The starting design was a 63-residue minibinder that laid four strands against the copper resistance protein CopC from Malikia.

Target sequence: MKIKQSIVAGLLGWIALAGTVSAHEYFAPNFVLFHPWAVASQDGQTDVPVYFTTREVEEGDRLLRAYSPIAESVAFVSADTQPLEGLELKAGDGEQFFATEPHLLLKGRKQDIHWGRNYPLVLVFEKAGMMNVSISVGTP

Starting binder: QYEYEEMVAEYIFKDDDFTVVFKAYTIKGAEDGEYAVVVTLKDKKTGKIIGQTTEVHNIPENQ

Structure prediction before any mutation:
Amino acid sequence: MKIKQSIVAGLLGWIALAGTVSAHEYFAPNFVLFHPWAVASQDGQTDVPVYFTTREVEEGDRLLRAYSPIAESVAFVSADTQPLEGLELKAGDGEQFFATEPHLLLKGRKQDIHWGRNYPLVLVFEKAGMMNVSISVGTP
Amino acid sequence: QYEYEEMVAEYIFKDDDFTVVFKAYTIKGAEDGEYAVVVTLKDKKTGKIIGQTTEVHNIPENQ
Repeated sequence: MKIKQSIVAGLLGWIALAGTVSAHEYFAPNFVLFHPWAVASQDGQTDVPVYFTTREVEEGDRLLRAYSPIAESVAFVSADTQPLEGLELKAGDGEQFFATEPHLLLKGRKQDIHWGRNYPLVLVFEKAGMMNVSISVGTP
Repeated sequence: QYEYEEMVAEYIFKDDDFTVVFKAYTIKGAEDGEYAVVVTLKDKKTGKIIGQTTEVHNIPENQ
């Protein structure tokens, strides 16, 4: 059954839907961040990519910083793993930040990253501010 | 909804702009390997808290 989104002012509607919310969606004032994910780490792999999707990006934004306790640092990289200073969120219907696009890289993992687990990730955007999200380890 | 029992880990990140503190707590009745993680984002120059949220995550304890 699909719930119509024309329900009252979002506030009460969202409260009423809190028990049904997917762990895959994170709401910013100006976009939705969907499903941060990673593949389980392999032996010897010190750096682990993390991917995500944005949707309904109103004016664009820029991801400036990221942090996760399971790595020494979190970097932004191009598809060729070249360092970037941030990730641009273009205004529009949304973008995928997967292996063939700019994406996140957990640098210097501090532990094995296990299939089926969720790990902390904090994102700081220029406009949206702080988002506290989970990296789901598995397949998209 | 969760009752926090004990802080078992703390992770601190500092850069030019922010201090970010992750505090992990055991939770009464939680599934194995799950912790409540309280994240605090502070402005480095002023020390003011800009944001604070809590989520349930797996964290580094066992592999």

Binder Y11, F13, V20 and F22 covered the surface around target Y67 and P69, while binder F18, V37, V39 and L41 met a nonpolar patch of target P120, V122, V124 and M130. Binder D15 and D17 formed salt bridges with target R65, and the fourth strand ran past target N132 and S134.

All structures and outcomes here were computed rather than measured, and real binding may differ. Each round made substitutions in the parent, the best design up to that point.

## Round 1: T53->S

T53->S, in the fourth strand, gave a predicted gain and was carried forward. Serine kept the hydrogen bond to target N132 and also nestled against that residue as the binder shifted. Removing threonine's methyl group may have allowed a closer fit while preserving the hydroxyl.

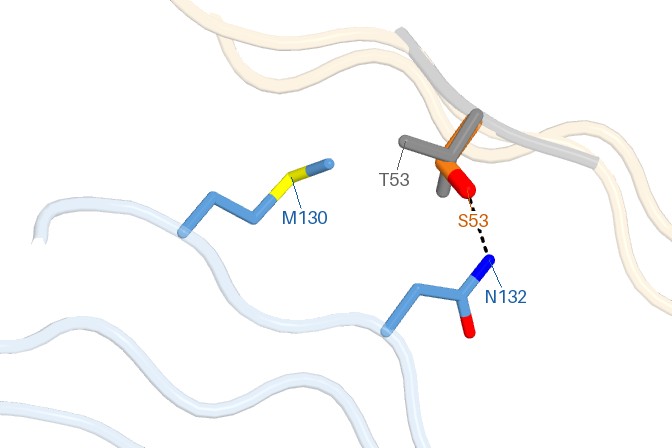
T53->S beside target M130 and N132, with the old side chain gray, the new one orange and target residues blue. Only one of the repeated predictions is pictured each time, with dashes for its possible hydrogen bonds; the text goes by what most predictions agree on, which may be fewer bonds.

## Round 2: V20->S

With V20->S in the second strand, the design ranked lower, and the parent stayed. Both side chains touched target Y67, but a small polar serine probably covered the aromatic ring less well than valine's methyl groups.

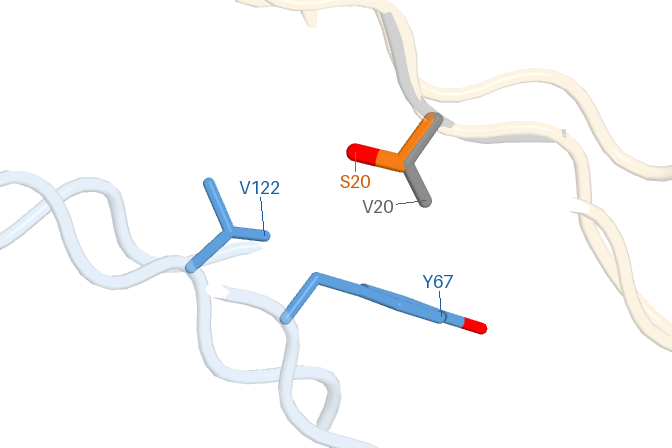
V20->S near target Y67 and V122, with the old binder laid onto the new pose.

## Round 3: E55->N + P60->I

Predicted affinity rose with E55->N + P60->I, and this variant became the parent. Binder E55 had simply rested against target N132, whereas the shorter, neutral asparagine hydrogen-bonded to its backbone. In the following loop, position 60 left target P69 and I70 for a backbone hydrogen bond with target G116, perhaps helped by gaining the amide hydrogen that proline lacks. The binder moved, and its E61 lost a bond to target Q111. Either substitution could have supplied the gain.

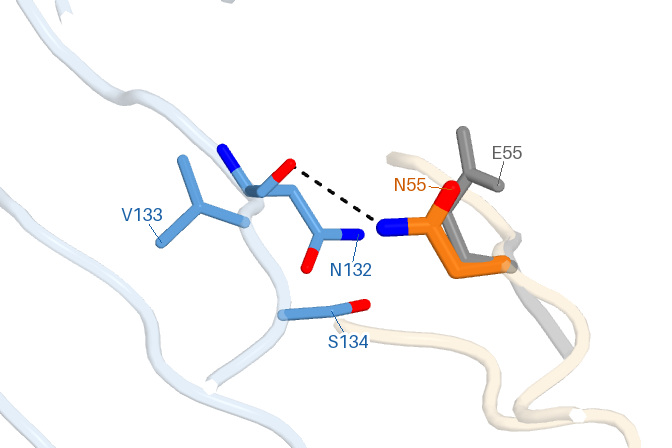
E55->N near target N132, V133 and S134, with the old binder laid onto the new pose.

## Round 4: E3->Y + V20->F

E3->Y + V20->F brought a large predicted loss and was discarded. Binder position 3, previously free, only grazed target W14. At position 20, phenylalanine reached beyond target Y67 to V122, V124 and M130, but the binder shifted and its F18 lost contact with target R65 and V124. The ring may have crowded out a useful neighbor, although it was not tested alone.

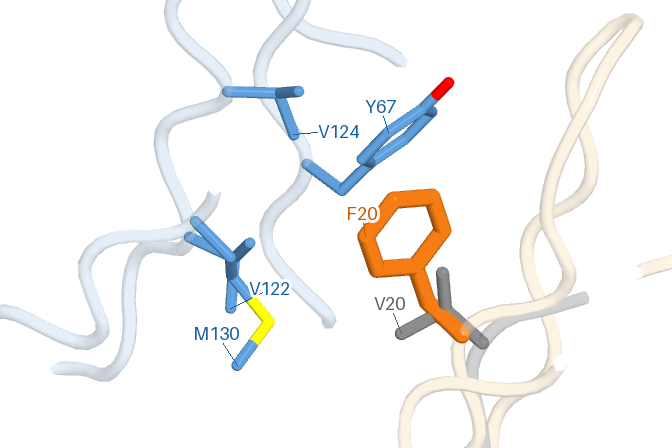
V20->F among target Y67, V122, V124 and M130, with the old binder laid onto the new pose.

## Round 5: G51->S + H57->A

The fourth-strand pair G51->S + H57->A made a better predicted binder, which became the parent. Serine made fuller contact with target M130 than glycine had. Alanine stayed against target Y119 and P120 but gave up histidine's contact with target N118 and hydrogen bond to target S134. In the adjusted pose, binder N55 switched its bond from target N132 to S134. A smaller residue at 57 may have let the strand settle, though the credit belongs to the pair.

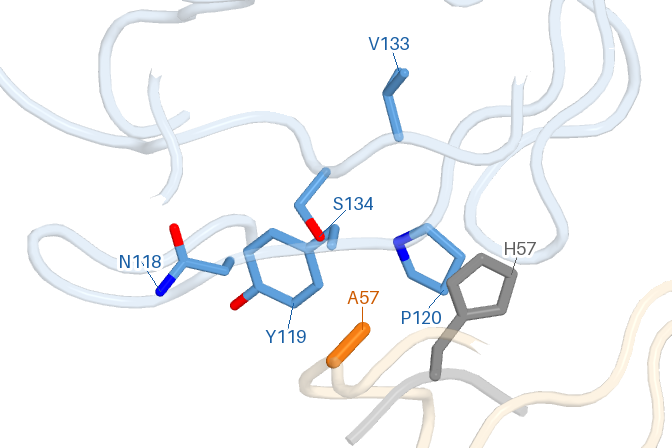
H57->A beside target N118, Y119, P120 and S134.

## Round 6: E6->D + I50->L

E6->D + I50->L left the ranking about level and was not kept. Neither strand position had a steady target contact before or after. Binder I59 slipped away from target P120 at no evident cost.

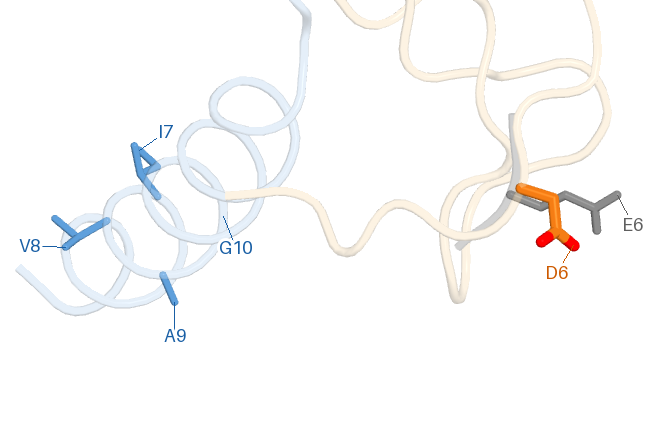
E6->D with target I7, V8, A9 and G10.

## Round 7: Y2->V + A57->Y

Predicted affinity fell with Y2->V + A57->Y, so the parent remained. Binder position 2 traded contact with target L17 for a faint touch on target I3. Tyrosine at 57 added hydrogen bonds to target N132 and the V133 backbone, but binder N55 lost its bond to target S134, and binder I59 left target P69. Making room for the ring, or losing the contact at position 2, may have outweighed the new bonds.

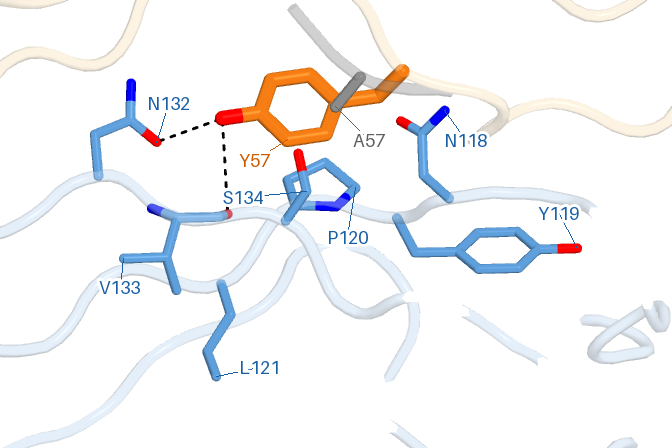
A57->Y among target Y119, P120, N132, V133 and S134.

## Round 8: F13->M + A57->V

F13->M + A57->V yielded a poorer predicted binder and was set aside. In the first strand, methionine kept target Y67 and S68 but missed M1 and P69, which the flat ring had reached. Valine at 57 met target N118 instead of Y119 and P120, and binder N58 also lost target Y119. Both substitutions gave up contact with a target proline, and either could explain the result.

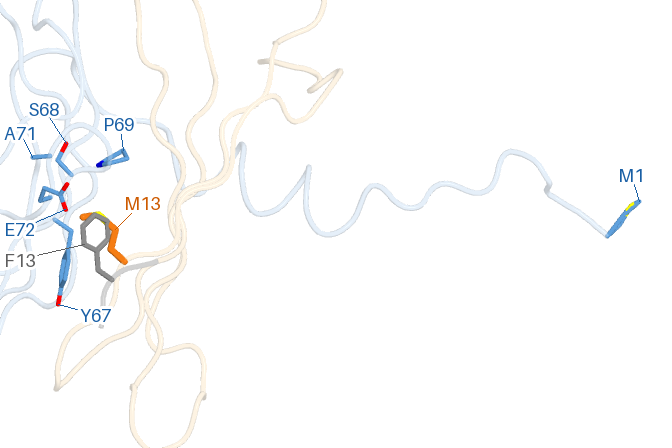
F13->M near target M1, Y67, S68 and P69.

## Round 9: A24->F

A24->F, in the second strand, ranked about the same as the parent and was not adopted. The ring reached target P69 and P120, where alanine had made no steady contact, and the fourth strand gained hydrogen bonds to target V133 and S134. Binder I59 meanwhile lost target P120. The contacts do not explain why these additions brought no benefit.

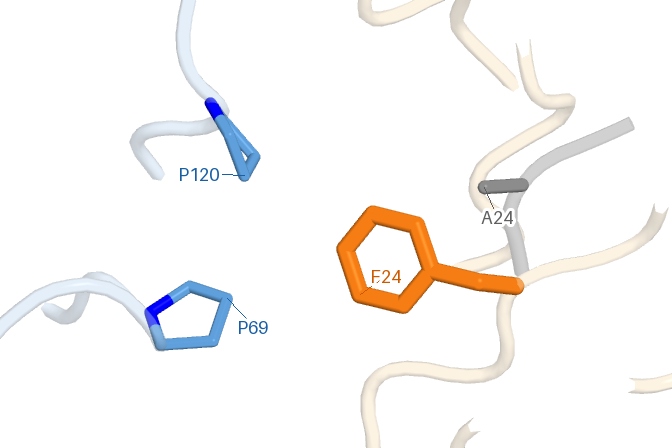
A24->F beside target P69 and P120.

## Round 10: L41->Y + S53->A

With L41->Y + S53->A, predicted affinity fell sharply, and both were dropped. Tyrosine in the third strand retained leucine's contacts with target V124 and M130, but binder F18 lost its hold on V124. Alanine still touched target N132 but no longer hydrogen-bonded to it. Crowding of the nonpolar patch and removal of the serine hydroxyl were both plausible causes.

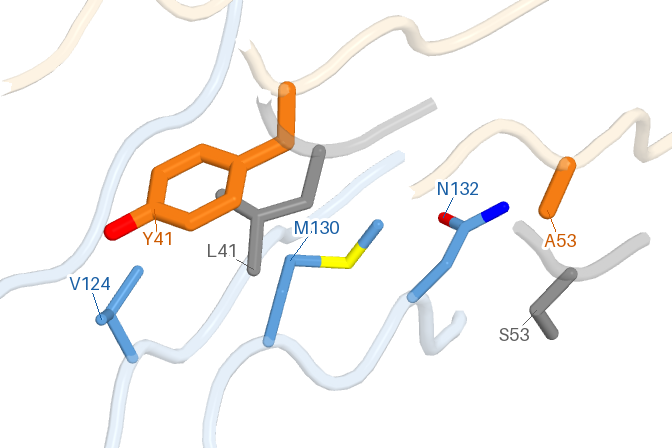
L41->Y + S53->A with target V124, M130 and N132.

## Round 11: E5->I + V39->M

E5->I + V39->M ranked lower, leaving the parent in place. Binder position 5 lost contact with target L12. In the third strand, methionine kept target V122 and N132 but lost M130. Compact, branched valine may have fitted this patch better than a long flexible chain, though the two effects were not separated.

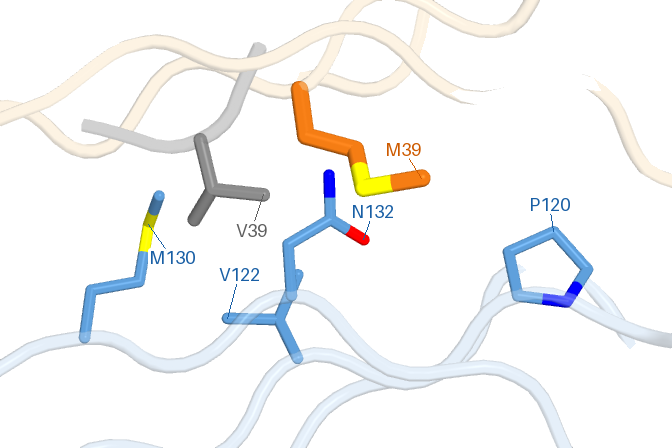
V39->M among target P120, V122, M130 and N132.

## Round 12: Y11->K + I12->L

The first-strand pair Y11->K + I12->L produced a predicted loss and went no further. Lysine stayed on target P69, lost target I3 and brought a positive charge close to target K110. Position 12 lost only glancing contacts with target K2, I3 and K4. Charge repulsion and removal of the aromatic ring were reasonable, but unproven, explanations.

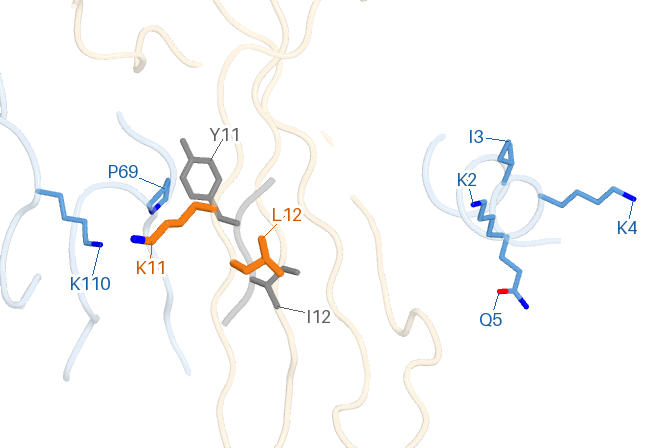
Y11->K + I12->L near target K2, I3, K4, P69 and K110.

## Round 13: E6->A + F13->Y

Predicted affinity held roughly steady with E6->A + F13->Y, and the parent was retained. Position 6 again had no steady partner. Tyrosine at 13 lost target M1 but preserved the ring's contacts with target Y67, S68 and P69, adding hydrogen bonds to target K110 and the backbone of S68 and A71. Those bonds may only have repaid the cost of taking a hydroxyl out of water.

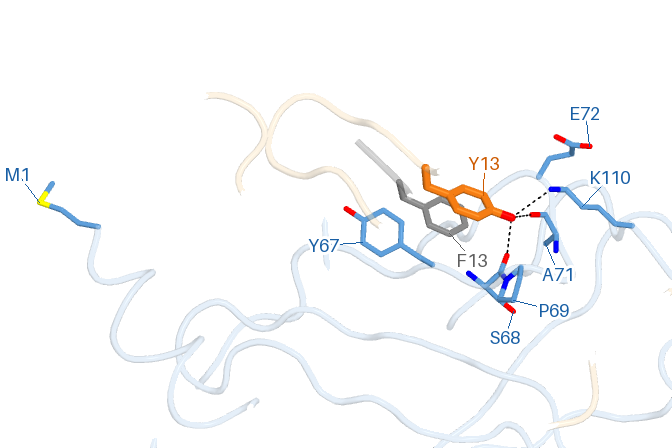
F13->Y beside target Y67, S68, P69, A71 and K110.

## Round 14: D16->E

D16->E made no appreciable difference to the ranking and was not kept. The longer loop side chain just brushed target R65, whose charge was already paired with binder D15 and D17, probably leaving little to gain.

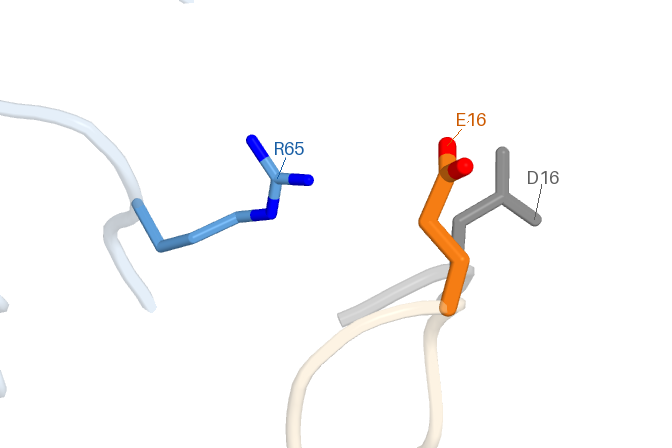
D16->E near target R65.

## Round 15: E3->D + Y4->E

E3->D + Y4->E gave a comparable predicted binder, and the parent stood. Binder position 3 lost its hydrogen bond and contact with target W14, and position 4 came away from target I15. These contacts between loops apparently contributed little.

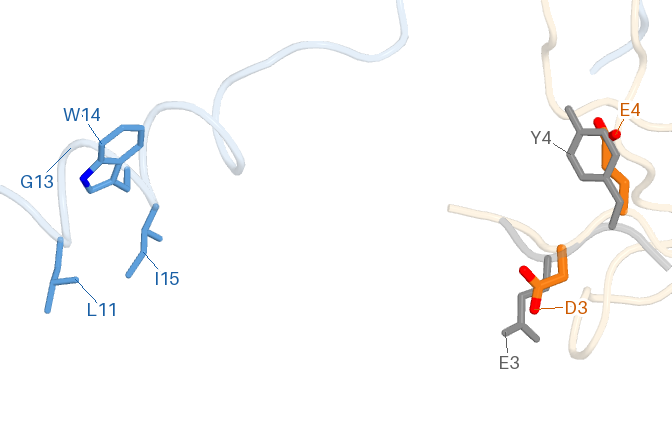
E3->D + Y4->E with target L11, G13, W14 and I15.

## Round 16: D32->T

The loop substitution D32->T brought neither a clear predicted gain nor a loss and was left behind. Aspartate had only skimmed target R117, with no steady salt bridge, so little seemed to be sacrificed when threonine made no contact.

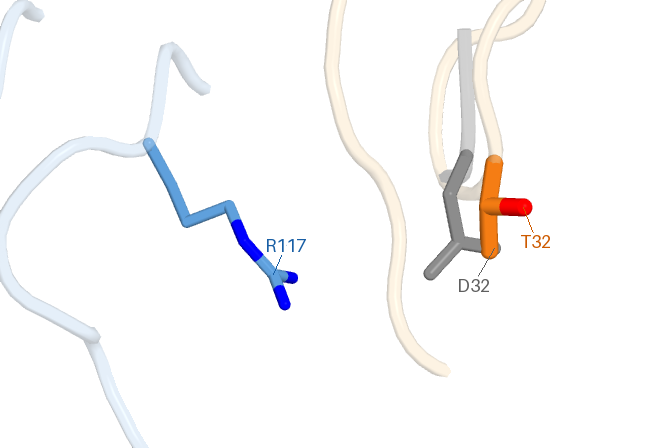
D32->T near target R117.

## Round 17: N58->K + N62->D

N58->K + N62->D ranked lower and was not carried forward. Lysine preserved the loop's backbone pairing with target N118 but lost asparagine's additional hydrogen bond there, and it placed a positive charge beside target R117. Binder V37 also lost target P120. Position 62 had no steady contact in either form, making 58 the likelier cause.

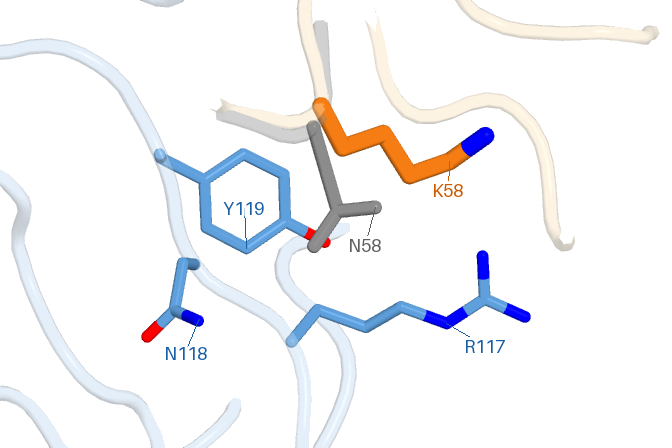
N58->K beside target R117, N118 and Y119.

## Round 18: Y11->W

After Y11->W, predicted affinity was essentially unchanged, and the parent stayed. Like lysine earlier, tryptophan kept target P69 and lost target I3, but it brought no positive charge toward target K110. This suggested that the I3 contact was dispensable and that either neutral aromatic ring suited the site.

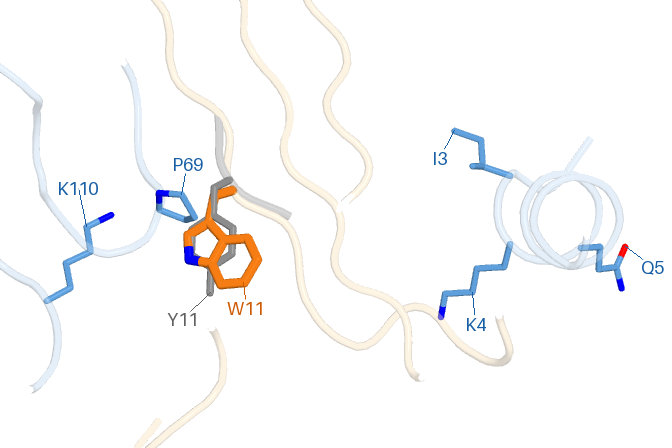
Y11->W near target I3, P69 and K110.

## What the target favored

The best design came from round 5 and carried G51->S + T53->S + E55->N + H57->A + P60->I. It ranked far higher than the start, with a confidently predicted interface.

Final binder: QYEYEEMVAEYIFKDDDFTVVFKAYTIKGAEDGEYAVVVTLKDKKTGKIISQSTNVANIIENQ

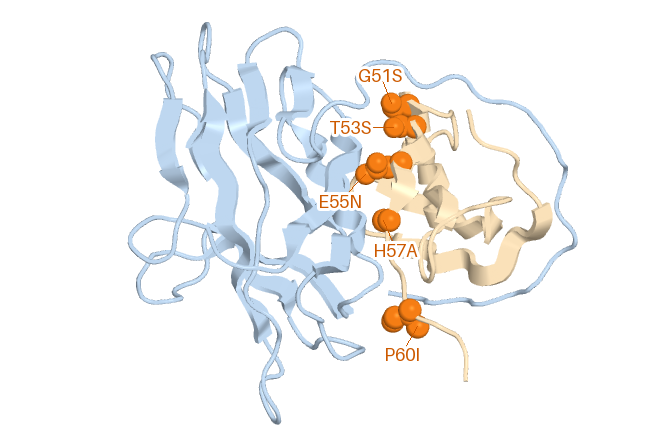
The whole final complex, with the target pale blue, the binder pale orange and side chains that differ from the start as orange spheres.

The predictions favored a nonpolar center of closely matched size. Aromatic rings at binder 11, 13 and 22 surrounded target P69, while binder F18, V20, V37, V39 and L41 covered the surface formed by target Y67, P120, V122, V124 and M130. Valine fared best at 20. Both large predicted losses included a new aromatic ring, at 20 or 41, and both pulled binder F18 off target V124.

Along the fourth strand and its loop, the favored combination was small or neutral: serine at 51, serine at 53 bonding to target N132, asparagine at 55 bonding to target S134, alanine at 57 against target Y119 and P120, asparagine at 58 pairing with target N118, and isoleucine at 60. Of these, only the preference at 53 was isolated. Binder D15 and D17 complemented target R65, though neither was varied.

The predictions argued, mostly through paired substitutions, against extra bulk at binder 20, 39, 41 and 57, against removing the ring at 13 or the hydroxyl at 53, and against lysines facing target K110 or R117. Added contacts alone did not ensure a predicted gain, particularly when existing ones were displaced.